# A minibinder against a Vibrio sex pilus assembly and synthesis protein

Target sequence: MKKTLLISGFLISSLGLAAPSYAVNEKDCAIWLCLPQGFPSGCGDAKSAFKDRLKKFKPPLPDFGQCIVKDAPIQGATMTSRETPAARMQDGSFIDGQKCVRYVDSGGQDHQLIWEPKGCVSTWYFTETFMDGQKYGNKYYYQR

Starting binder, 64 residues: QSRAERIRRRLRKVRRDFRFFQRVYELIALKLEKSPKAEREKFEKLKRPSTANFESKIERIEKQ

This is the structural model for those sequences.
């Protein structure tokens, strides 16, 4: 086989999916314990760290693999998370999976401001956590 | 689905989640063991998963 196409193409695709894990941010690692429970009593420092990450335009949670010992004498675990937009509605409810988008309807003489979905006020986000691929804890809603 | 089946499924999920949370807590704690004292003290303010609180939750669910 003189064609090396198979190896080079896969390496580029694999690198695009993998996030490097170079440093441990110990104060942020407690967010993994606190966010799924909605930051209960004792989670004040973790909540402050979470808000600081949002202010600095970071992912809501740090890399989980950098928060654990991988060769521990106990059974391992994997946590993942997903941040999803949610449209905040006038009645205080959310429509998950949508942003609150404003655009101008220029179909007539008067340019009209349209909010989609109708009745939305702002875009919020929520984070879900998964423990070994299964949903864990509660959605946690926030603004960025 | 019967009431007993709903309770049994809820108990399985609660037990699974508690065991996973205990493991995650210990894995993070082991990582932080070698961290600066200030960071360890912040983590130690977090409640360790309590077997007593877990048992109380199980009892409340069984009585529903």
């Amino acid at each position: 086989m003189k064609k090396t196409l198979l190896i080079s193409g896969f390496l580029i695709s694999s690198l695009g999916l993998a996030a490097p894990s170079y440093a441990v941010n110990e104060k942020d690692c407690a967010i993994w314990l606190c966010l799924p429970q909605g930051f209960p009593s004792g989670c004040g420092d973790a909540k402050s760290a979470f808000k600081d990450r949002l202010k600095k335009f970071k992912p809501p949670l740090p890399d989980f693999g950098q928060c654990i010992v991988k060769d521990a004498p106990i059974q391992g675990a994997t946590m993942t998370s997903r941040e999803t937009p949610a449209a905040r509605m006038q009645d205080g409810s959310f429509i998950d999976g949508q942003k609150c988008v404003r655009y101008v309807d220029s179909g007539g003489q008067d340019h009209q401001l349209i909010w989609e979905p109708k009745g939305c006020v702002s875009t919020w986000y929520f984070t879900e956590t998964f423990m070994d691929g299964q949903k864990y804890g509660n959605k946690y809603y926030y603004q960025r | 689905q019967s009431r007993a089946e709903r309770i049994r499924r809820r108990l399985r999920k609660v037990r699974r989640d508690f065991r996973f949370f205990q493991r995650v807590y210990e894995l993070i704690a082991l990582k932080l063991e070698k961290s600066p004292k200030a960071e360890r003290e912040k983590f130690e303010k977090l409640k360790r998963p309590s077997t007593a609180n877990f048992e109380s939750k199980i009892e409340r669910i069984e009585k529903q």

The target site combines a largely hydrophobic surface, formed by helical L33, F64 and C67 and strand residues M79 and M131, with loops around P40, I68 to A77, and Q134 to N138. The binder lays its first helix across this surface, while its second runs past target residues L33 to D45.

All structures and binding effects here come from computation, and none is an experimental finding. Each design is compared with the running best, which is initially the starting binder. Substitutions always refer to the binder.

## The L33 surface and neighboring loops

Design 1 makes F21L in the first helix and F43Y in the second. Both phenylalanines rest against target L33. Where does it stand relative to the running best?

Result: It is predicted to fall far behind, with no reliable binding pose. Leucine shrinks one contact and tyrosine brings a hydroxyl to another, and either could disturb this nonpolar patch.

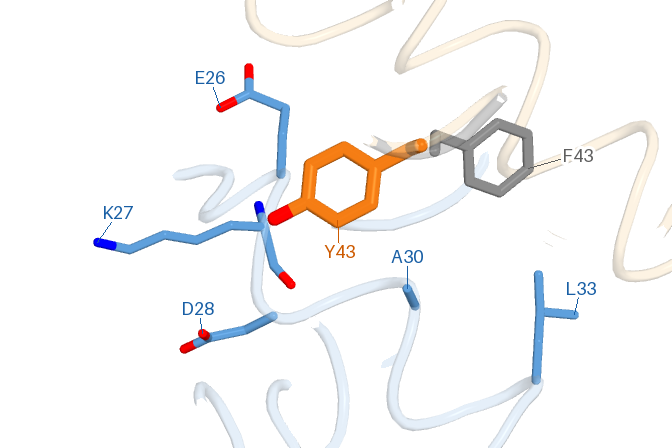
F43Y is overlaid on the earlier pose near target E26, A30 and L33, with the old side chain gray, the new one orange and target residues blue. In every panel, a dashed line is a polar contact in that particular model; the description keeps to bonds found in a majority of the models.

Design 2 combines F21Y, facing target L33, with R23F. In the first helix, R23 lies against target Q75, hydrogen bonds to the G76 backbone and forms a salt bridge with D132. Is this a downgrade?

Result: Yes, a large predicted downgrade, and the placement becomes uncertain. Phenylalanine cannot supply arginine's polar bonds, though F21Y may share the blame.

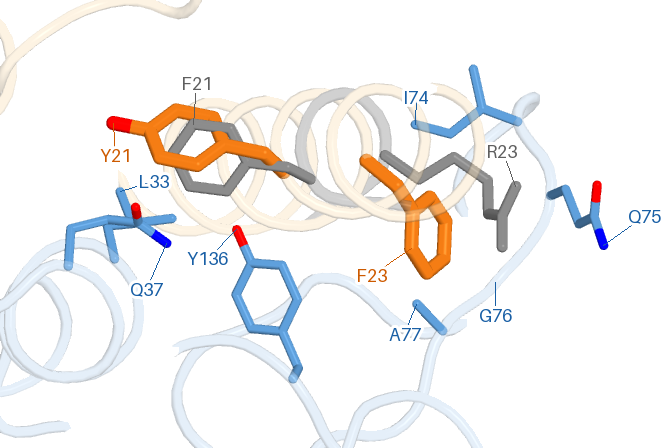
R23F and F21Y are overlaid on the earlier pose near target L33, Q75 and G76.

Design 3 makes R23G, removing the side chain that reaches target Q75, G76 and D132. With this as the only difference, does binding remain the same?

Result: No, it is expected to decrease sharply, and no dependable pose emerges. Losing arginine's contacts is a likely cause, and glycine may also loosen the helix.

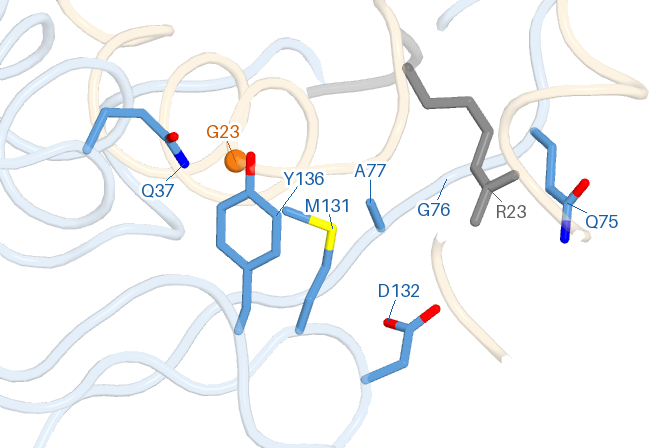
R23G is overlaid on the earlier pose beside target Q75, G76 and D132.

Design 4 pairs Y25I with L27F in the first helix. Y25 touches target L33, while L27 nestles among target I68, I74, G76 and A77 and makes a backbone hydrogen bond with V69. Does it gain or lose affinity?

Result: It loses much of its predicted affinity, and its contacts cannot be trusted. A rigid ring may crowd the space around L27, and branched isoleucine suits helices less well.

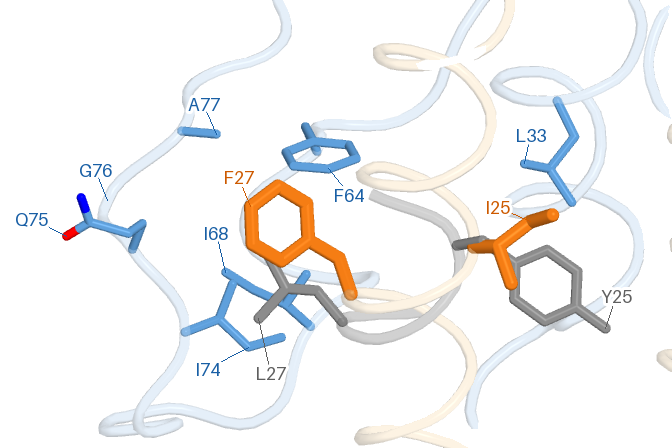
L27F and Y25I are shown with target L33, F64, I68 and I74.

Design 5 makes K31Y and L32K near the end of the first helix. K31 lies along target V24, C67, I68 and V69, and L32 meets target E26. How does it fare?

Result: It fares far worse in the prediction and finds no convincing pose. Lysine could in principle pair with target E26, but no benefit shows. Tyrosine may fit poorly where a slender chain lay.

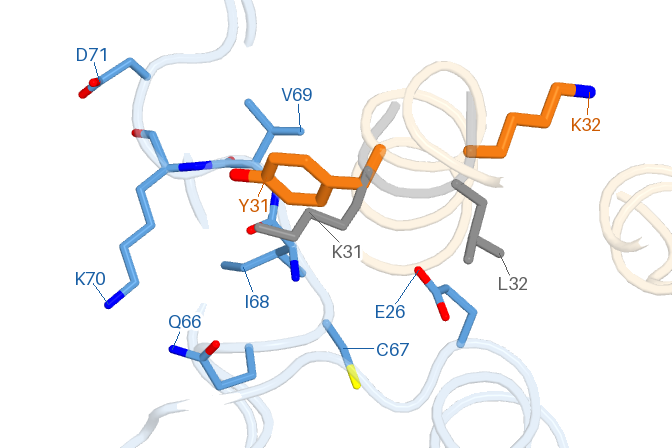
K31Y and L32K are overlaid on the earlier pose near target E26 and C67 to V69.

Design 6 combines L32Q, beside target E26, with K42L in the second helix, where lysine only grazes target D45. Where does it stand?

Result: It is computed to be far behind, with its position unresolved. Leucine gives up a charge complementary to target D45, and glutamine is less hydrophobic than L32, but such modest contacts do not readily explain so large a drop.

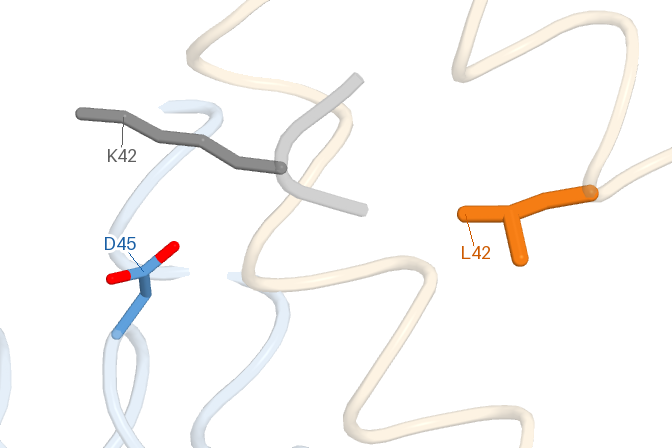
K42L is overlaid on the earlier pose beside target D45.

## The target loops around I74 and Q134

Design 7 makes R23N and E26Y in the first helix. R23 reaches target Q75, G76 and D132, whereas binder E26 just brushes target I74. Should it count as a downgrade?

Result: Yes, it is a predicted downgrade, though milder than the earlier ones, and its pose is unreliable. Asparagine can hydrogen bond but lacks arginine's reach and charge. Either substitution could account for the smaller loss.

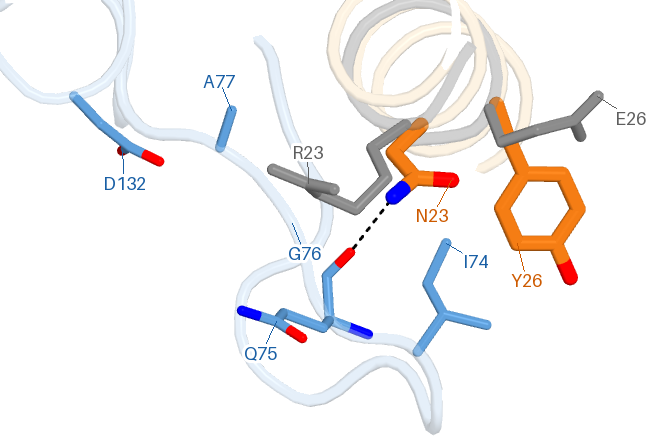
R23N and E26Y are shown with target I74, Q75, G76 and D132.

Design 8 places R23Y alone at the contact with target Q75, G76 and D132. Does binding remain the same?

Result: No, modelled binding decreases greatly, with no settled pose. Tyrosine offers size and a hydrogen bond donor, which apparently cannot replace a flexible, positive side chain.

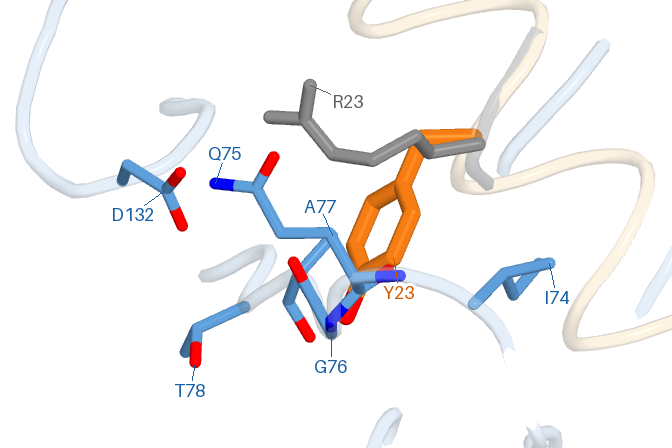
R23Y is overlaid on the earlier pose near target Q75, G76 and D132.

Design 9 makes only L27F, where leucine sits among target I68, I74, G76 and A77. Does it gain or lose affinity?

Result: It loses heavily in predicted affinity and cannot be placed with confidence. This substitution is thus damaging without the Y25I of design 4. Both residues are hydrophobic, so shape is the likelier problem.

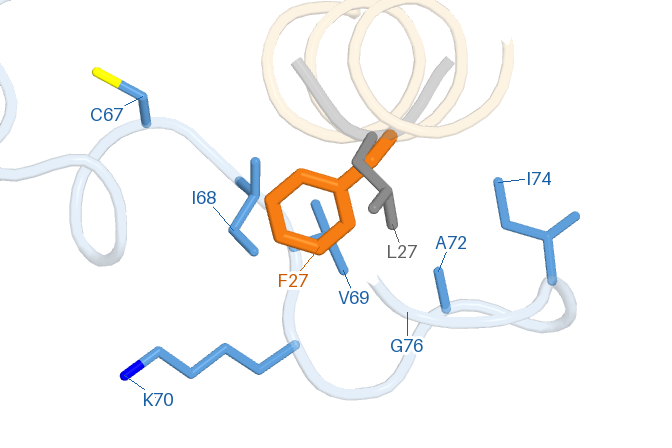
L27F is overlaid on the earlier pose among target I68, V69, I74 and G76.

Design 10 joins L27Y to L30P. L27 occupies the target's I68 to A77 loop, and L30, a helical turn later, leans on target V69. How does it fare?

Result: It is predicted to fare much worse, without a credible pose. Tyrosine probably meets the same crowding as phenylalanine, while proline lacks the backbone NH that helps hold a helix together.

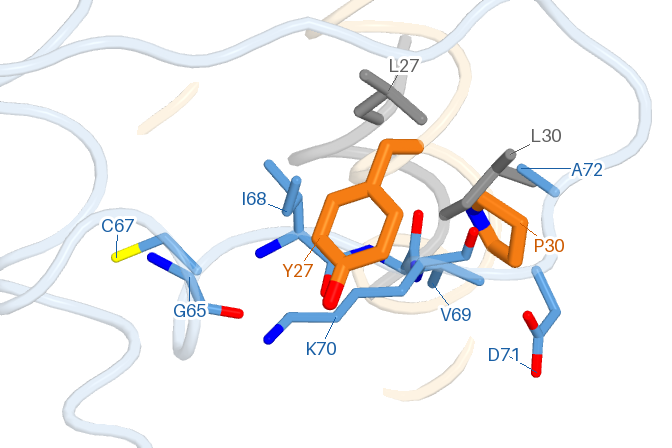
L27Y and L30P are overlaid on the earlier pose near target I68, V69 and A72.

Design 11 makes R23A, trimming the residue that contacts target Q75, G76 and D132 to a methyl group. Where does it stand?

Result: It is far behind by prediction, and the pose is doubtful. Alanine favors helices, so the loss with glycine was probably more than a matter of flexibility. Arginine itself seems to matter.

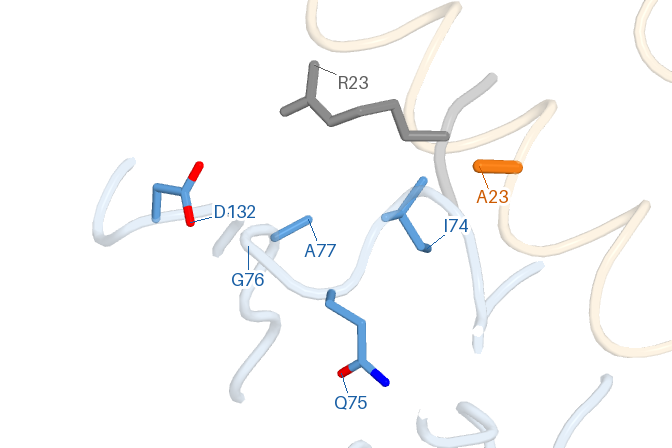
R23A is shown beside target Q75, G76 and D132.

## Along the first helix, from target C67 to Q134

Design 12 makes I28L and S35N. I28 presses against target L33 and C67, and S35, in the loop between the binder's helices, has marginal contact with target E26. Is it a downgrade?

Result: Yes, a steep predicted downgrade with no trustworthy pose. Leucine keeps isoleucine's size but moves its branch, which could spoil a close fit. Asparagine might instead disturb the loop.

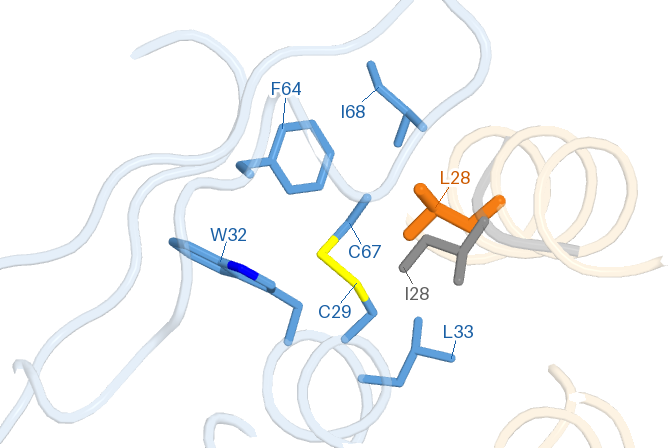
I28L is overlaid on the earlier pose near target L33, F64 and C67.

Design 13 combines R16Y and I28Q in the first helix. R16 hydrogen bonds to target Q134, and I28 contacts target L33 and C67. With these differences, does binding remain the same?

Result: No, it is expected to fall a long way, and no clear pose is found. Glutamine brings a polar amide to a hydrophobic surface, and tyrosine may miss arginine's hydrogen bond. Their effects cannot be separated.

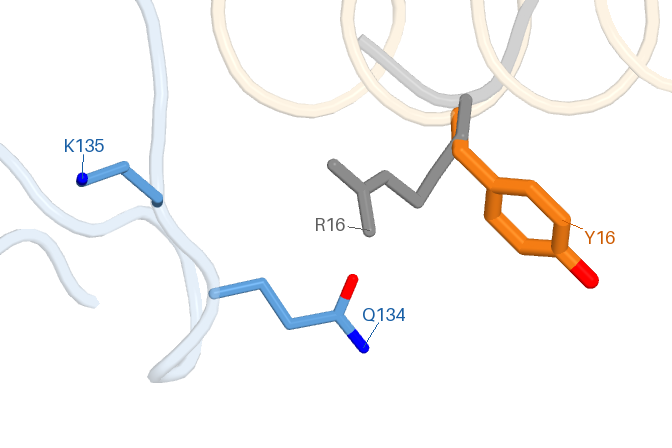
R16Y is overlaid on the earlier pose beside target Q134 and K135.

## Both helices around target L33, Q37 and S41

Design 14 makes Y25L in the first helix and F43L in the second. Both aromatic residues lie against target L33. Does it gain or lose affinity?

Result: It gains substantially in predicted affinity and becomes the running best, carrying both substitutions forward. L25 still contacts target L33, while L43 only skims it. Binder K13 and D17 gain hydrogen bonds to the target G137 backbone, and R16 trades target Q134 for the K135 backbone. L27 loses its backbone bond to target V69, and I28 leaves target C67.

Smaller side chains may let the helices settle differently against the target, enabling those distant bonds. Neither substitution can be credited alone.

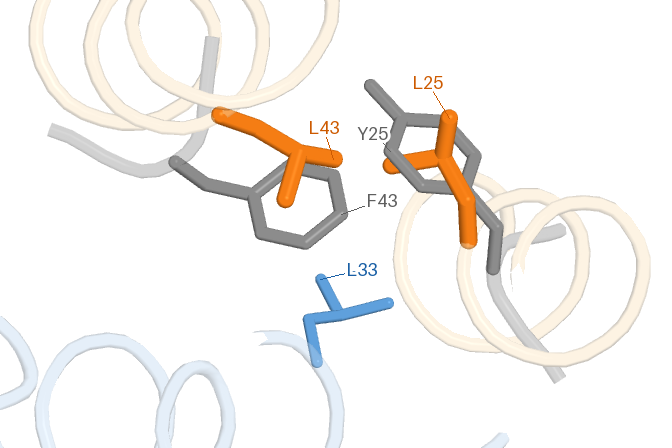
F43L and Y25L are shown with target L33.

Design 15 makes P49G in the second helix, where proline rests on target S41. How does it fare against the new running best?

Result: It fares better in the prediction and becomes the running best, so G49 joins L25 and L43. Glycine hardly touches target S41, while F21 loses contact with target Q37 and L27 with target I68. These contacts do not explain the gain. Removing proline may relieve strain in the helix.

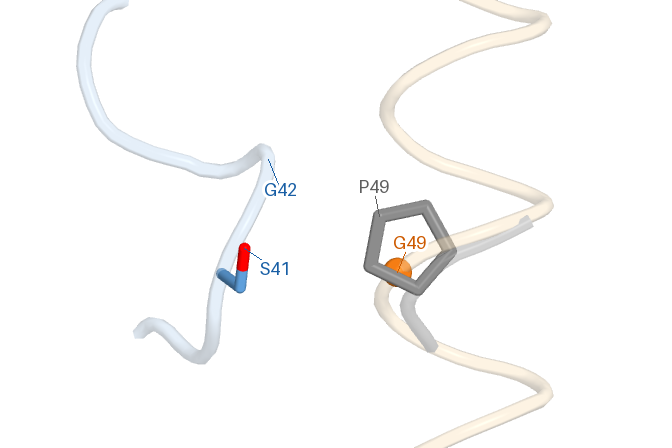
P49G is shown beside target S41 and G42.

Design 16 pairs F21H in the first helix with F54V in the second. F21 contacts target L33, and F54 lies on target Q37. Where does it stand?

Result: It is predicted to be far behind. H21 still touches target L33 and adds hydrogen bonds to its backbone and to Q37, but V54 has no lasting target contact. Binder K31 gains a bond to the target Q66 backbone and L46 reaches target C43, while D17 leaves target Y136 and S50 loses its bond to target Q37. The new polar bonds apparently do not repay the loss of the phenyl rings and the contacts that go with them.

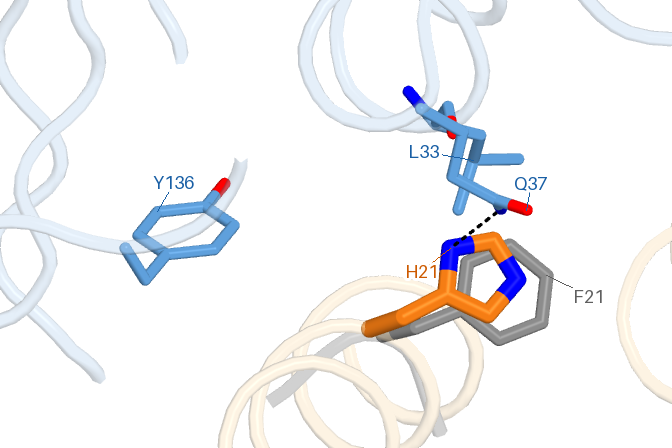
F21H is shown with target L33, Q37 and Y136.

Design 17 makes K31L, where lysine stretches along target C67, I68 and V69. Is it a downgrade?

Result: Yes, a major predicted downgrade that leaves the pose uncertain. Although these neighbors are nonpolar, neither leucine here nor tyrosine in design 5 yields a gain. Lysine may suit them because its long hydrocarbon stem can lie flat while its charged tip stays in water.

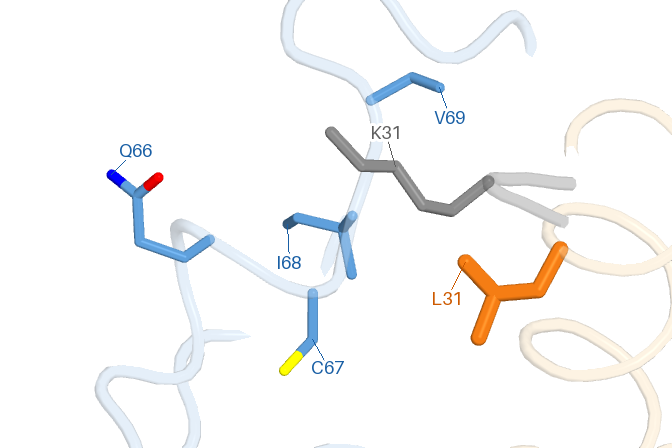
K31L is overlaid on the earlier pose near target Q66 to V69.

Design 18 makes N53S in the second helix. N53 hydrogen bonds to target Q37 and touches target P40. If this is the only difference, does binding remain the same?

Result: Yes, predicted binding is about the same, and N53 is retained. Serine keeps the contact with target P40, but both it and S50 lack the former bonds to target Q37. R23 regains its salt bridge with target D132, V24 meets target M131, and L27 shifts from target F64 to I68. These gains and losses may roughly cancel.

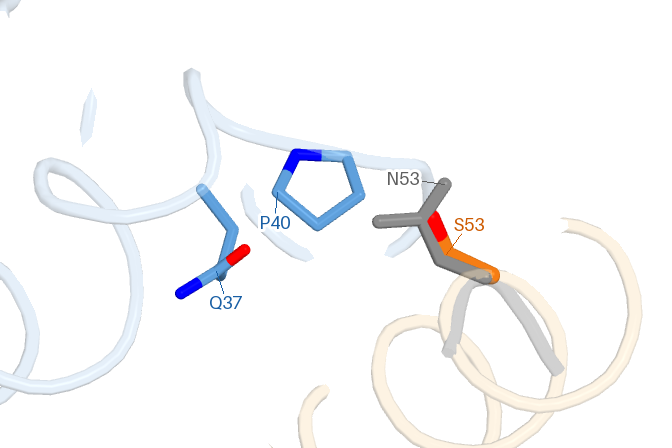
N53S is shown with target Q37 and P40.

## The whole interface

The overall best is design 15, carrying Y25L, F43L and P49G. It is predicted to bind far better than the starting binder, with a confidently modelled interface.

Final sequence: QSRAERIRRRLRKVRRDFRFFQRVLELIALKLEKSPKAEREKLEKLKRGSTANFESKIERIEKQ

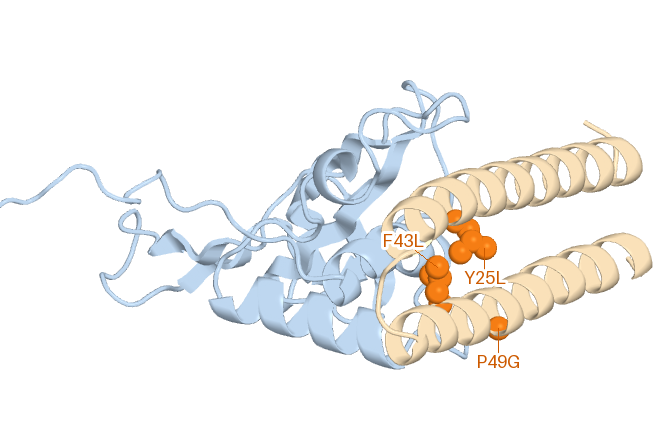
The final complex shows the target in pale blue, the binder in pale orange and the side chains changed from the start as orange spheres.

The predictions favor a hydrophobic face on the first helix. Binder F21, V24, L25 and I28 gather around target L33, F20 covers target M131 and Y136, and L27 fits among target F64, I74, G76 and A77. Position 27 prefers leucine to an aromatic ring. Designs with polar replacements at 21 or 28 lose ground, although always alongside another substitution.

Around that face, the predictions favor long, positive side chains at 23 and 31. R23 finally hydrogen bonds to the target Q75 backbone and lies against M131, and every replacement tried is in a lower-ranked design. K31 follows target C67 to V69. Binder K13, R16 and D17 add hydrogen bonds to the target's K135 to N138 loop.

In the second helix, the predictions favor leucine at 43 together with leucine at 25, and glycine over proline at 49. Binder L46 covers target L33 and C34, while S50, N53 and F54 meet target Q37, with serine tolerated at 53. They argue against adding bulk at 27, removing arginine at 23, putting leucine at 31, or assuming that a new hydrogen bond will make up for lost hydrophobic packing.